A lone tyrosine sits among the valines, isoleucines and prolines of the binding site on this target, a DUF3868 domain-containing protein from Cytophagaceae. The binder is a 63-residue minibinder made of a short strand and two helices. All structures and binding effects described here are computed predictions, not experimental measurements.

Target sequence: MNRILLTLLLVICHELHIKAQELNPWLDSTQINKSALPIYVANGVIINPSEINIDFILSVEVVRDNQTNRWLGKLAKNGCVYIKADQQFDIITPKMYRLKKNIPDQATAVFYMLNGHFVSDSLKLSKASIRKVDVLSGKNYKNIDPEFYCLSIWTLTSEERGLPKDKNTIRIRGFQE

Starting binder sequence: EPVVRLSDDDDSWSPETLKNIAALLLTLLKRAGKSKNSKKTKKILKKLLKKVEKAIKKREKKQ

In the starting model, the binder's strand pairs with the target's backbone at Val60 and Val62, and binder Trp13 rests against target Val62, Val63, Arg64 and Gly79. The first helix runs across the target from Ala36, past that tyrosine, Tyr40, to Ile54. The second returns over target Ile57, Val60 and Val62. Each design is made from the running best and compared with it.

## Design 1: Ser12Gly

Binder Ser12, in the loop after the strand, lies against target Arg64 and hydrogen-bonds to it through the backbone. With Ser12Gly, the modelled interface improves, and this becomes the running best. Glycine keeps the hydrogen bond and gives up the packing, so the serine side chain seems dispensable, though the contacts do not explain the gain.

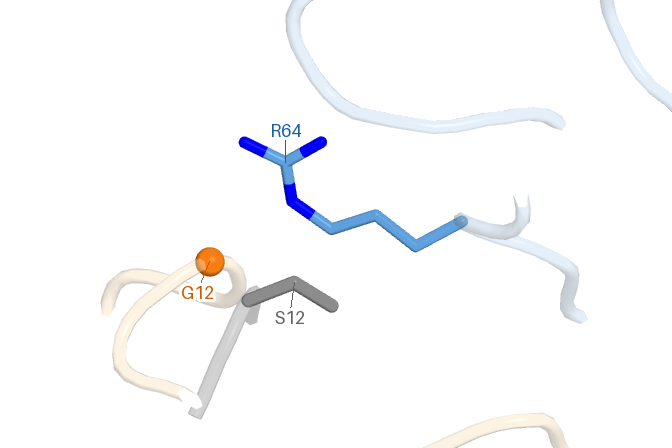
Ser12Gly beside target Arg64, with the old side chain in gray, the new residue in orange and the target's residues in blue. Each close-up shows one of several predicted models, with close polar atoms joined by dashes; only those that persist from model to model count as bonds in the text.

## Design 2: Leu24Asn

Leu24Asn puts a small amide in the middle of the first helix, where leucine touches target Tyr40 and Pro49. The modelled interaction gets weaker, and leucine stays.

Asparagine meets target Pro38 and Tyr40 but leaves Pro49. Nearby, binder Glu16, Thr17 and Asn20 lose contacts with target Ala36 and Leu37, while binder Ser35 gains a hydrogen bond to target Asp55 and binder Ile44 settles on target Val60. A polar group probably suits this hydrophobic surface poorly, and the helix appears to shift in response.

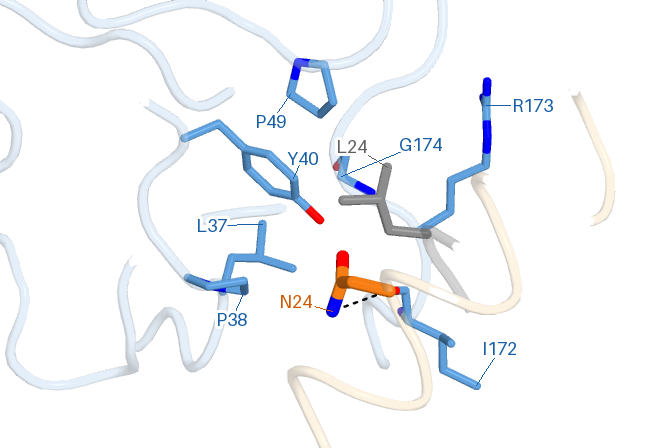
Leu24Asn among target residues including Leu37, Pro38, Tyr40 and Pro49.

## Design 3: Leu28Gln

A turn further along, binder Leu28 rests on target Ile54. Leu28Gln is predicted to impair binding severely and is dropped. The variant cannot be placed reliably on the target, so there are no new contacts to read. My inference is that an amide pays to shed its water against isoleucine and gets no hydrogen bond in return.

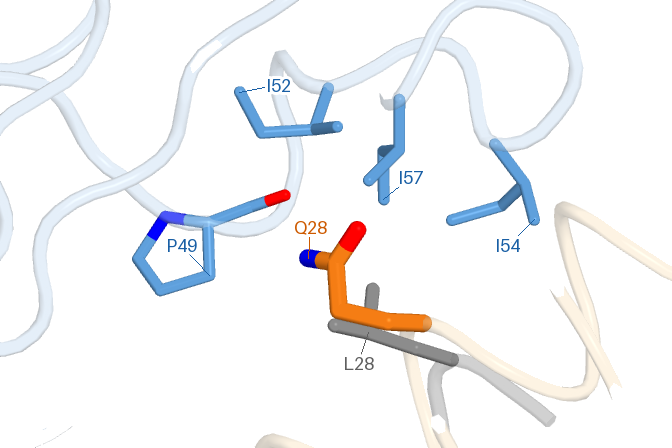
Leu28Gln, laid onto the earlier design's pose, with target Pro49, Ile52, Ile54 and Ile57.

## Design 4: Ile44Phe and Leu45Phe

Ile44Phe and Leu45Phe put neighbouring rings on the second helix. Both original residues graze target Val60, and Ile44 also brushes target Leu58. The modelled interface deteriorates sharply, and neither mutation is kept. No dependable binding arrangement emerges. The rings may crowd the target's strand or disturb the binder's own core, but I cannot assign the damage to either one.

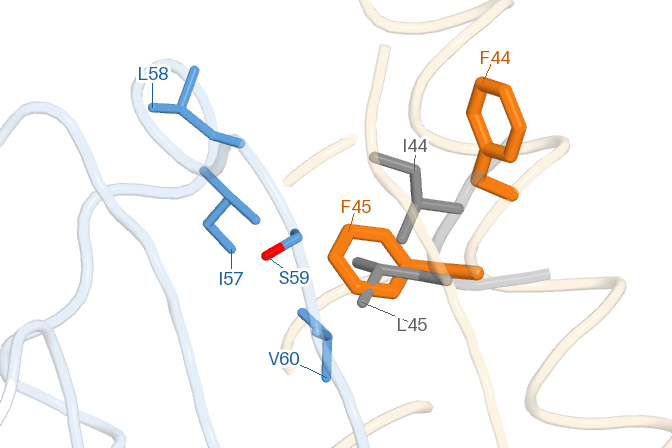
Ile44Phe and Leu45Phe opposite target Ile57, Leu58, Ser59 and Val60.

## Design 5: Ala32Phe

Binder Ala32, in the loop between the helices, only just reaches target Ile54. With Ala32Phe the modelled interaction gets much weaker, so alanine remains. The binder's position becomes uncertain, plausibly because a gap that holds a methyl group has no room for a phenyl ring.

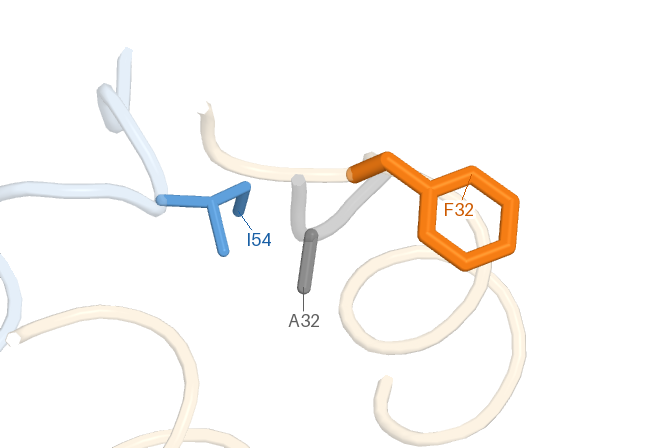
Ala32Phe, superimposed on the earlier design's pose, next to target Ile54.

## Design 6: Asn20Asp

In the running best, Asn20 of the first helix lies against target Leu37 and hydrogen-bonds to the backbone of target Ala36. Asn20Asp keeps the shape and adds a negative charge. It is predicted to impair binding greatly and is discarded.

The model offers no trustworthy complex to inspect. Asparagine can donate a hydrogen bond to a backbone carbonyl, whereas aspartate cannot, and a partly buried carboxylate beside leucine is likely to be costly.

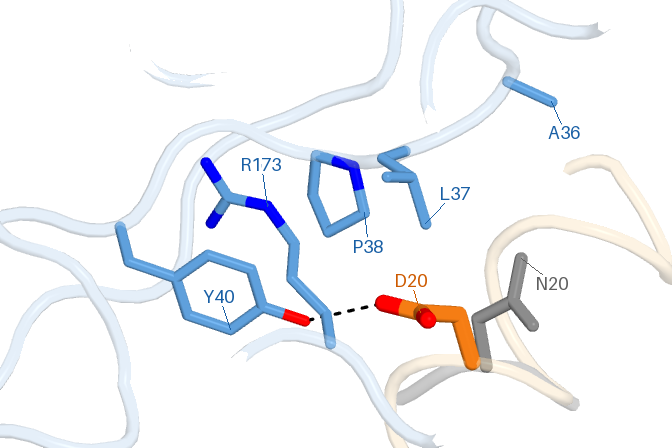
Asn20Asp with target Ala36, Leu37, Pro38, Tyr40 and Arg173.

## Design 7: Leu48Tyr

Leu48Tyr changes a second-helix residue that sits across target Val60 and Val62. Here the modelled interface deteriorates badly, and leucine is retained. How the variant would dock is unclear. Leucine is a natural partner for these valines, and I suspect the longer, rigid tyrosine cannot fit its ring and hydroxyl into the same space.

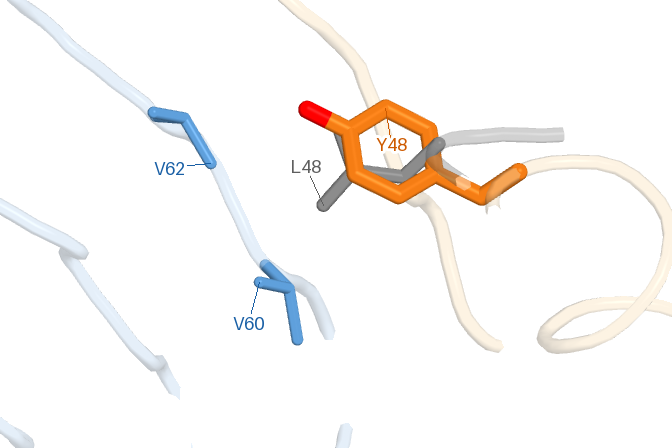
Leu48Tyr facing target Val60 and Val62.

## Design 8: Asn37Met

Binder Asn37, near the start of the second helix, makes glancing contact with target Asp55. Asn37Met makes the modelled interaction weaker and is not carried forward.

Methionine reaches target Ile54 and Ile57. Binder Leu28 also gains contact with target Ile57, binder Ser35 with Ile54, and the backbone of binder Lys36 with Asp55. Against that, binder Arg31 loses its hydrogen bond to target Pro49, and binder Thr41 comes off Ile54. The new contacts may be displacing better ones.

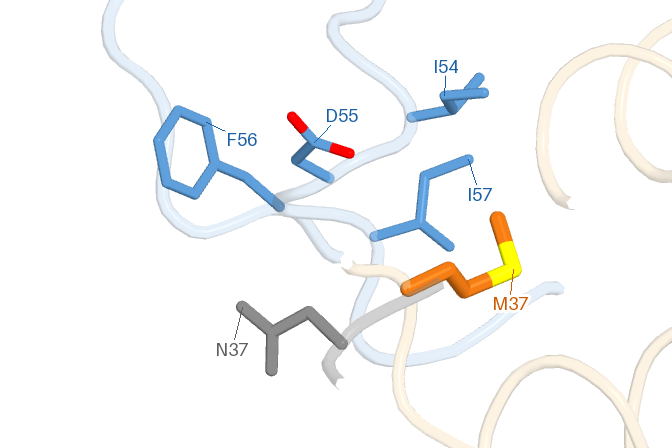
Asn37Met near target Ile54, Asp55, Phe56 and Ile57.

## Design 9: Arg31His

At the end of the first helix, Arg31 leans on target Ile54 and hydrogen-bonds to the backbone of target Pro49. After Arg31His the modelled interface deteriorates, so arginine stays. Histidine loses the hydrogen bond and merely skims Ile54, probably because it lacks arginine's reach.

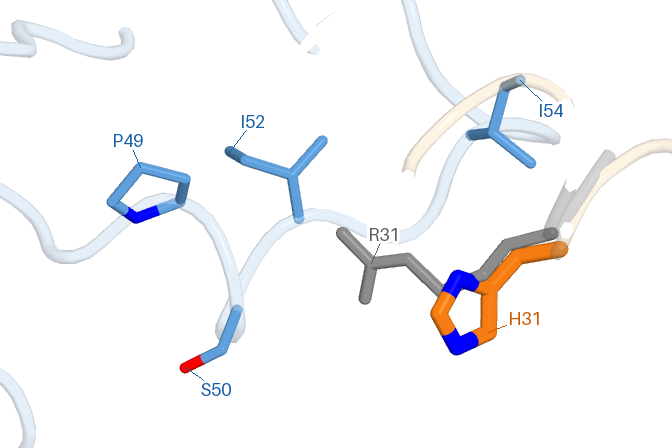
Arg31His with target Pro49, Ser50, Ile52 and Ile54.

## Design 10: Glu1Tyr and Ile21Thr

Glu1Tyr alters the binder's N-terminal residue, which has no lasting target contact, and Ile21Thr alters a first-helix residue lodged against target Pro38 and Val62. The pair is predicted to impair binding heavily, and both are dropped. No well-defined complex results. I would suspect Ile21Thr, which shortens a hydrophobic contact residue and adds a hydroxyl, but the mutations are not tested separately.

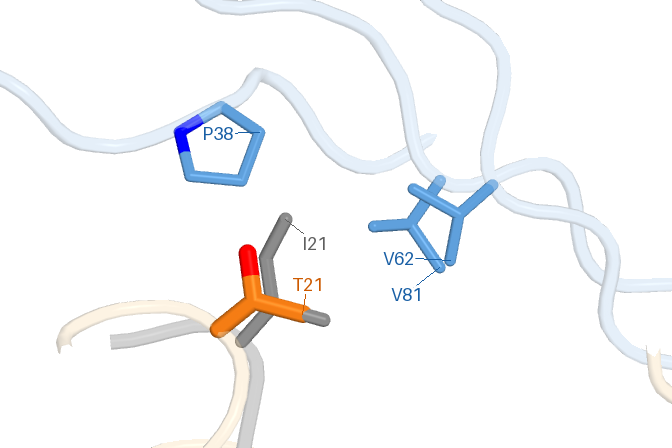
Ile21Thr with target Pro38, Val62 and Val81.

## Design 11: Leu24Trp

Leu24Trp places an indole where the first helix's leucine contacts target Tyr40 and Pro49. The modelled interaction gets much stronger, giving a new running best.

Tryptophan keeps both partners, extends to target Ile52, Val60, Val81 and Ile83, and hydrogen-bonds to the backbone of Pro49. Binder Arg31 loses its own bond to that backbone, while binder Thr17 gains packing with target Pro38 and binder Ile21 with target Val81. Leucine apparently underfills a hydrophobic pocket that the indole can occupy, with its ring NH presumably supplying the hydrogen bond. That reading also fits the poorer result with small, polar asparagine.

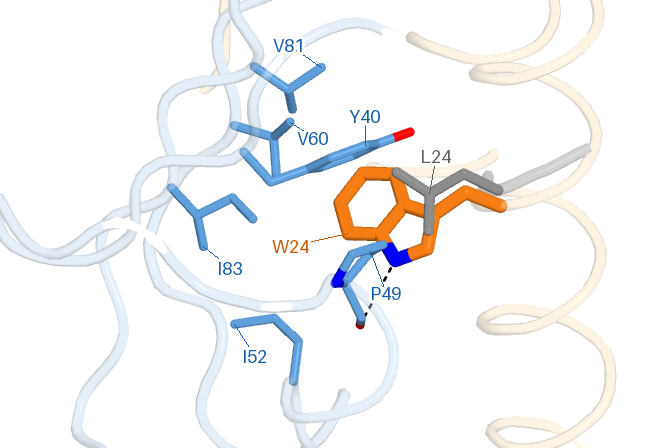
Leu24Trp with target Tyr40, Pro49, Ile52, Val60, Val81 and Ile83.

## Design 12: Asn20His

Binder Asn20 now rests on target Leu37 without its earlier bond to Ala36. Asn20His leaves the modelled interface essentially unchanged, and the running best stands. Histidine touches both Ala36 and Leu37. Unlike aspartate, it can be neutral and donate a hydrogen bond, which may be why it is tolerated, although Trp24 is now present too.

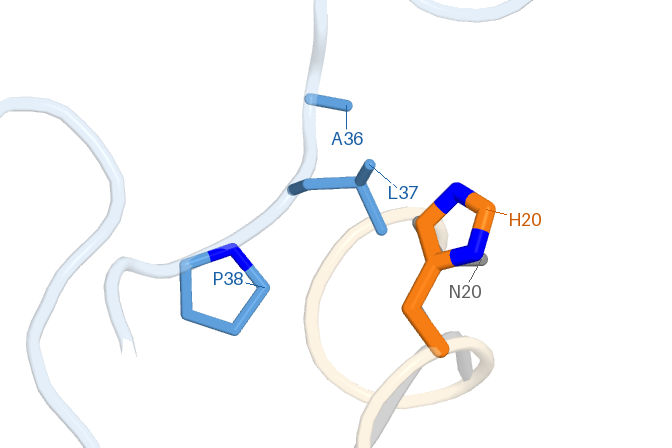
Asn20His beside target Ala36, Leu37 and Pro38.

## Design 13: Leu29Ile and Ala32Ser

Leu29Ile and Ala32Ser both border target Ile54, which binder Leu29 brushes from the first helix and binder Ala32 now sits against. Predicted binding is about the same, and neither is adopted. Isoleucine remains a marginal contact, and serine packs as alanine does. Set beside the phenylalanine result, this suggests that size matters more than polarity at position 32.

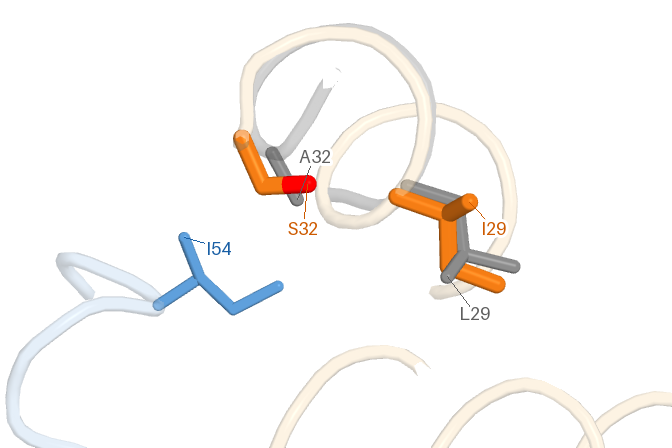
Leu29Ile and Ala32Ser around target Ile54.

## Design 14: Gly12Gln

Gly12Gln restores a side chain to the loop residue whose backbone hydrogen-bonds to target Arg64. The modelled interaction holds steady, so glycine is kept. Glutamine preserves the bond and lies along Arg64, and binder Val3 picks up target Glu61. Since a long side chain does as well as none, the earlier gain over serine is hard to attribute to glycine's size or flexibility.

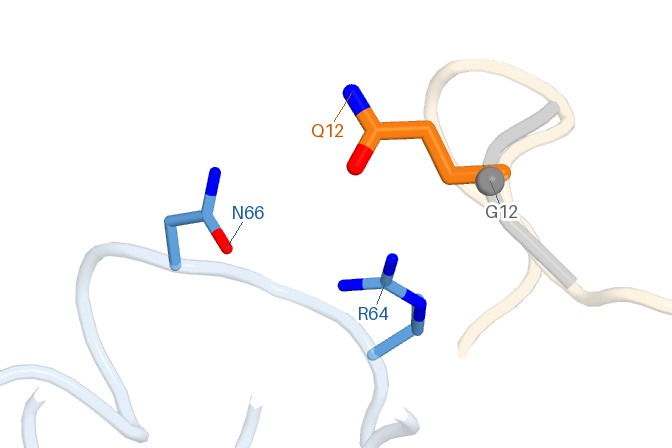
Gly12Gln with target Arg64 and Asn66.

## Design 15: Leu6Phe and Ser7Asp

Leu6Phe and Ser7Asp fall where the binder's strand turns into a loop. Leu6 contacts target Val62, while Ser7 has no persistent partner in the running best. Together they are predicted to improve binding, and both are carried forward.

Phenylalanine stays on Val62. Aspartate makes a backbone-to-backbone hydrogen bond with Val62, as serine does in the starting design, and also bonds to the backbone of target Asp65. This plausibly secures the end of the strand pairing, though either mutation, or both, could account for the gain.

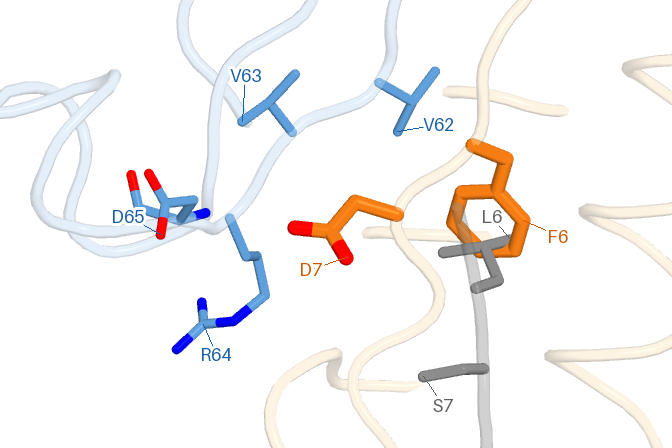
Leu6Phe and Ser7Asp, with the old binder laid onto the new pose, beside target Val62, Val63, Arg64 and Asp65.

## Design 16: Thr41Val

Thr41 of the second helix lies against target Ile54 and Ile57, and Thr41Val exchanges its hydroxyl for a methyl. There is no appreciable change in the modelled interface, and threonine stays. Valine touches the same isoleucines, so the shared branched shape probably matters more than the hydroxyl.

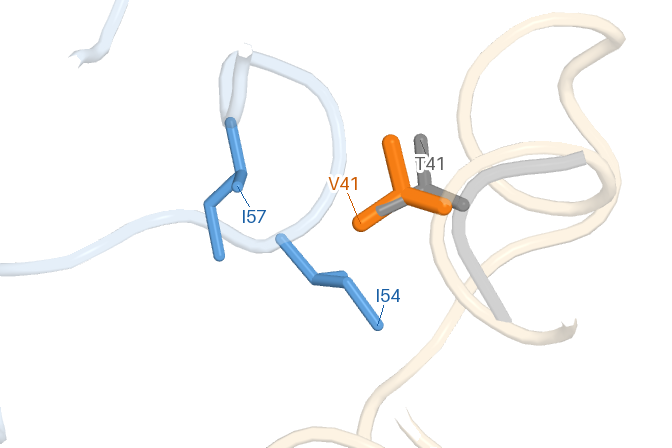
Thr41Val against target Ile54 and Ile57.

## Design 17: Phe6Gly and Thr27Val

Phe6Gly removes the ring that covers target Val62, and Thr27Val changes a first-helix residue with no stable target contact. The modelled interaction gets weaker, and the pair is set aside.

Glycine makes no lasting contact, while valine finds target Phe175 and binder Leu45 gains target Val60. The strand pairing also rearranges: binder Val3 loses its backbone bond to target Leu58 and gains one to Val62, and binder Arg5 loses its backbone bond to target Val60 and its packing with Glu61. Glycine, a poor strand former, may let the strand slip, but Thr27Val cannot be excluded as a cause.

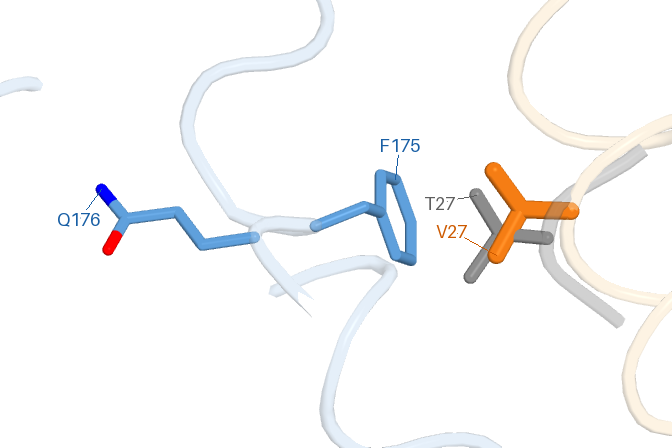
Thr27Val near target Phe175 and Gln176.

## Design 18: Val4Ala and Leu29Ala

Val4Ala and Leu29Ala trim a strand residue that grazes target Val60 and a helix residue that grazes target Ile54. Predicted binding hardly moves, and the running best is unchanged. Both alanines keep those faint contacts, and binder Leu45 settles on target Val60. Neither original side chain seems to contribute much to the interface.

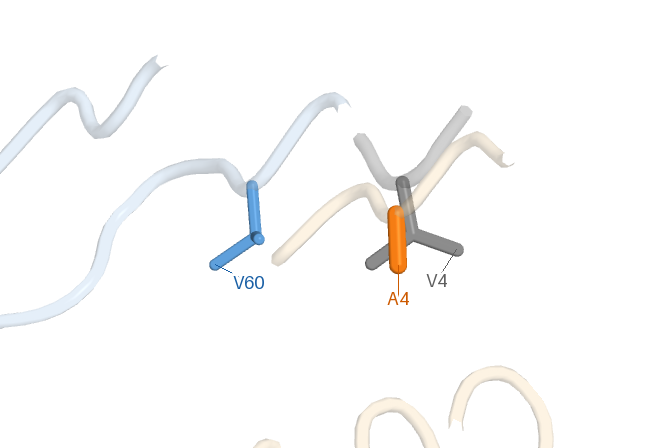
Val4Ala beside target Val60.

## What the target wants

The best design overall is design 15, carrying Leu6Phe, Ser7Asp, Ser12Gly and Leu24Trp. Its modelled interface is greatly improved over the start and is predicted with confidence.

Final binder sequence: EPVVRFDDDDDGWSPETLKNIAAWLLTLLKRAGKSKNSKKTKKILKKLLKKVEKAIKKREKKQ

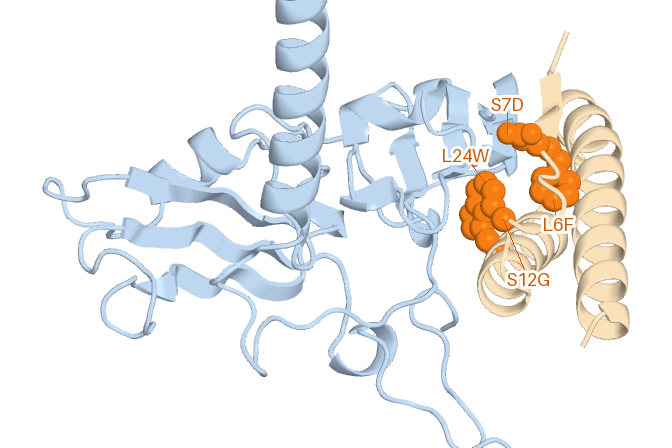
The whole final complex, with the target in pale blue, the binder in pale orange and the side chains that differ from the start as orange spheres.

Above all, the predictions favor tryptophan at binder position 24, filling the hydrophobic pocket beside target Tyr40 and bonding to the backbone of Pro49. Around it they favor aliphatic side chains: binder Leu28 on target Ile52 and Ile54, binder Leu48 on target Val60 and Val62, and probably binder Ile21. Position 20 takes a neutral hydrogen-bond donor, asparagine or histidine. Near target Ile54, the binder does better with arginine than histidine at 31, and accepts a small residue at 32 and either threonine or valine at 41.

The other anchor is the backbone pairing of binder residues 3, 5 and 7 with target Leu58, Val60 and Val62, flanked by binder Trp13, which is never varied. Here the predictions favor Phe6 together with Asp7, and glycine or glutamine at 12. Positions 4 and 29 appear permissive.

They disfavor polar amides at 24 and 28, a negative charge at 20, methionine at 37, and aromatic bulk at 32, at 48, or at 44 and 45 together. Glycine at 6 and threonine at 21 also look best avoided, although each is seen only alongside another mutation.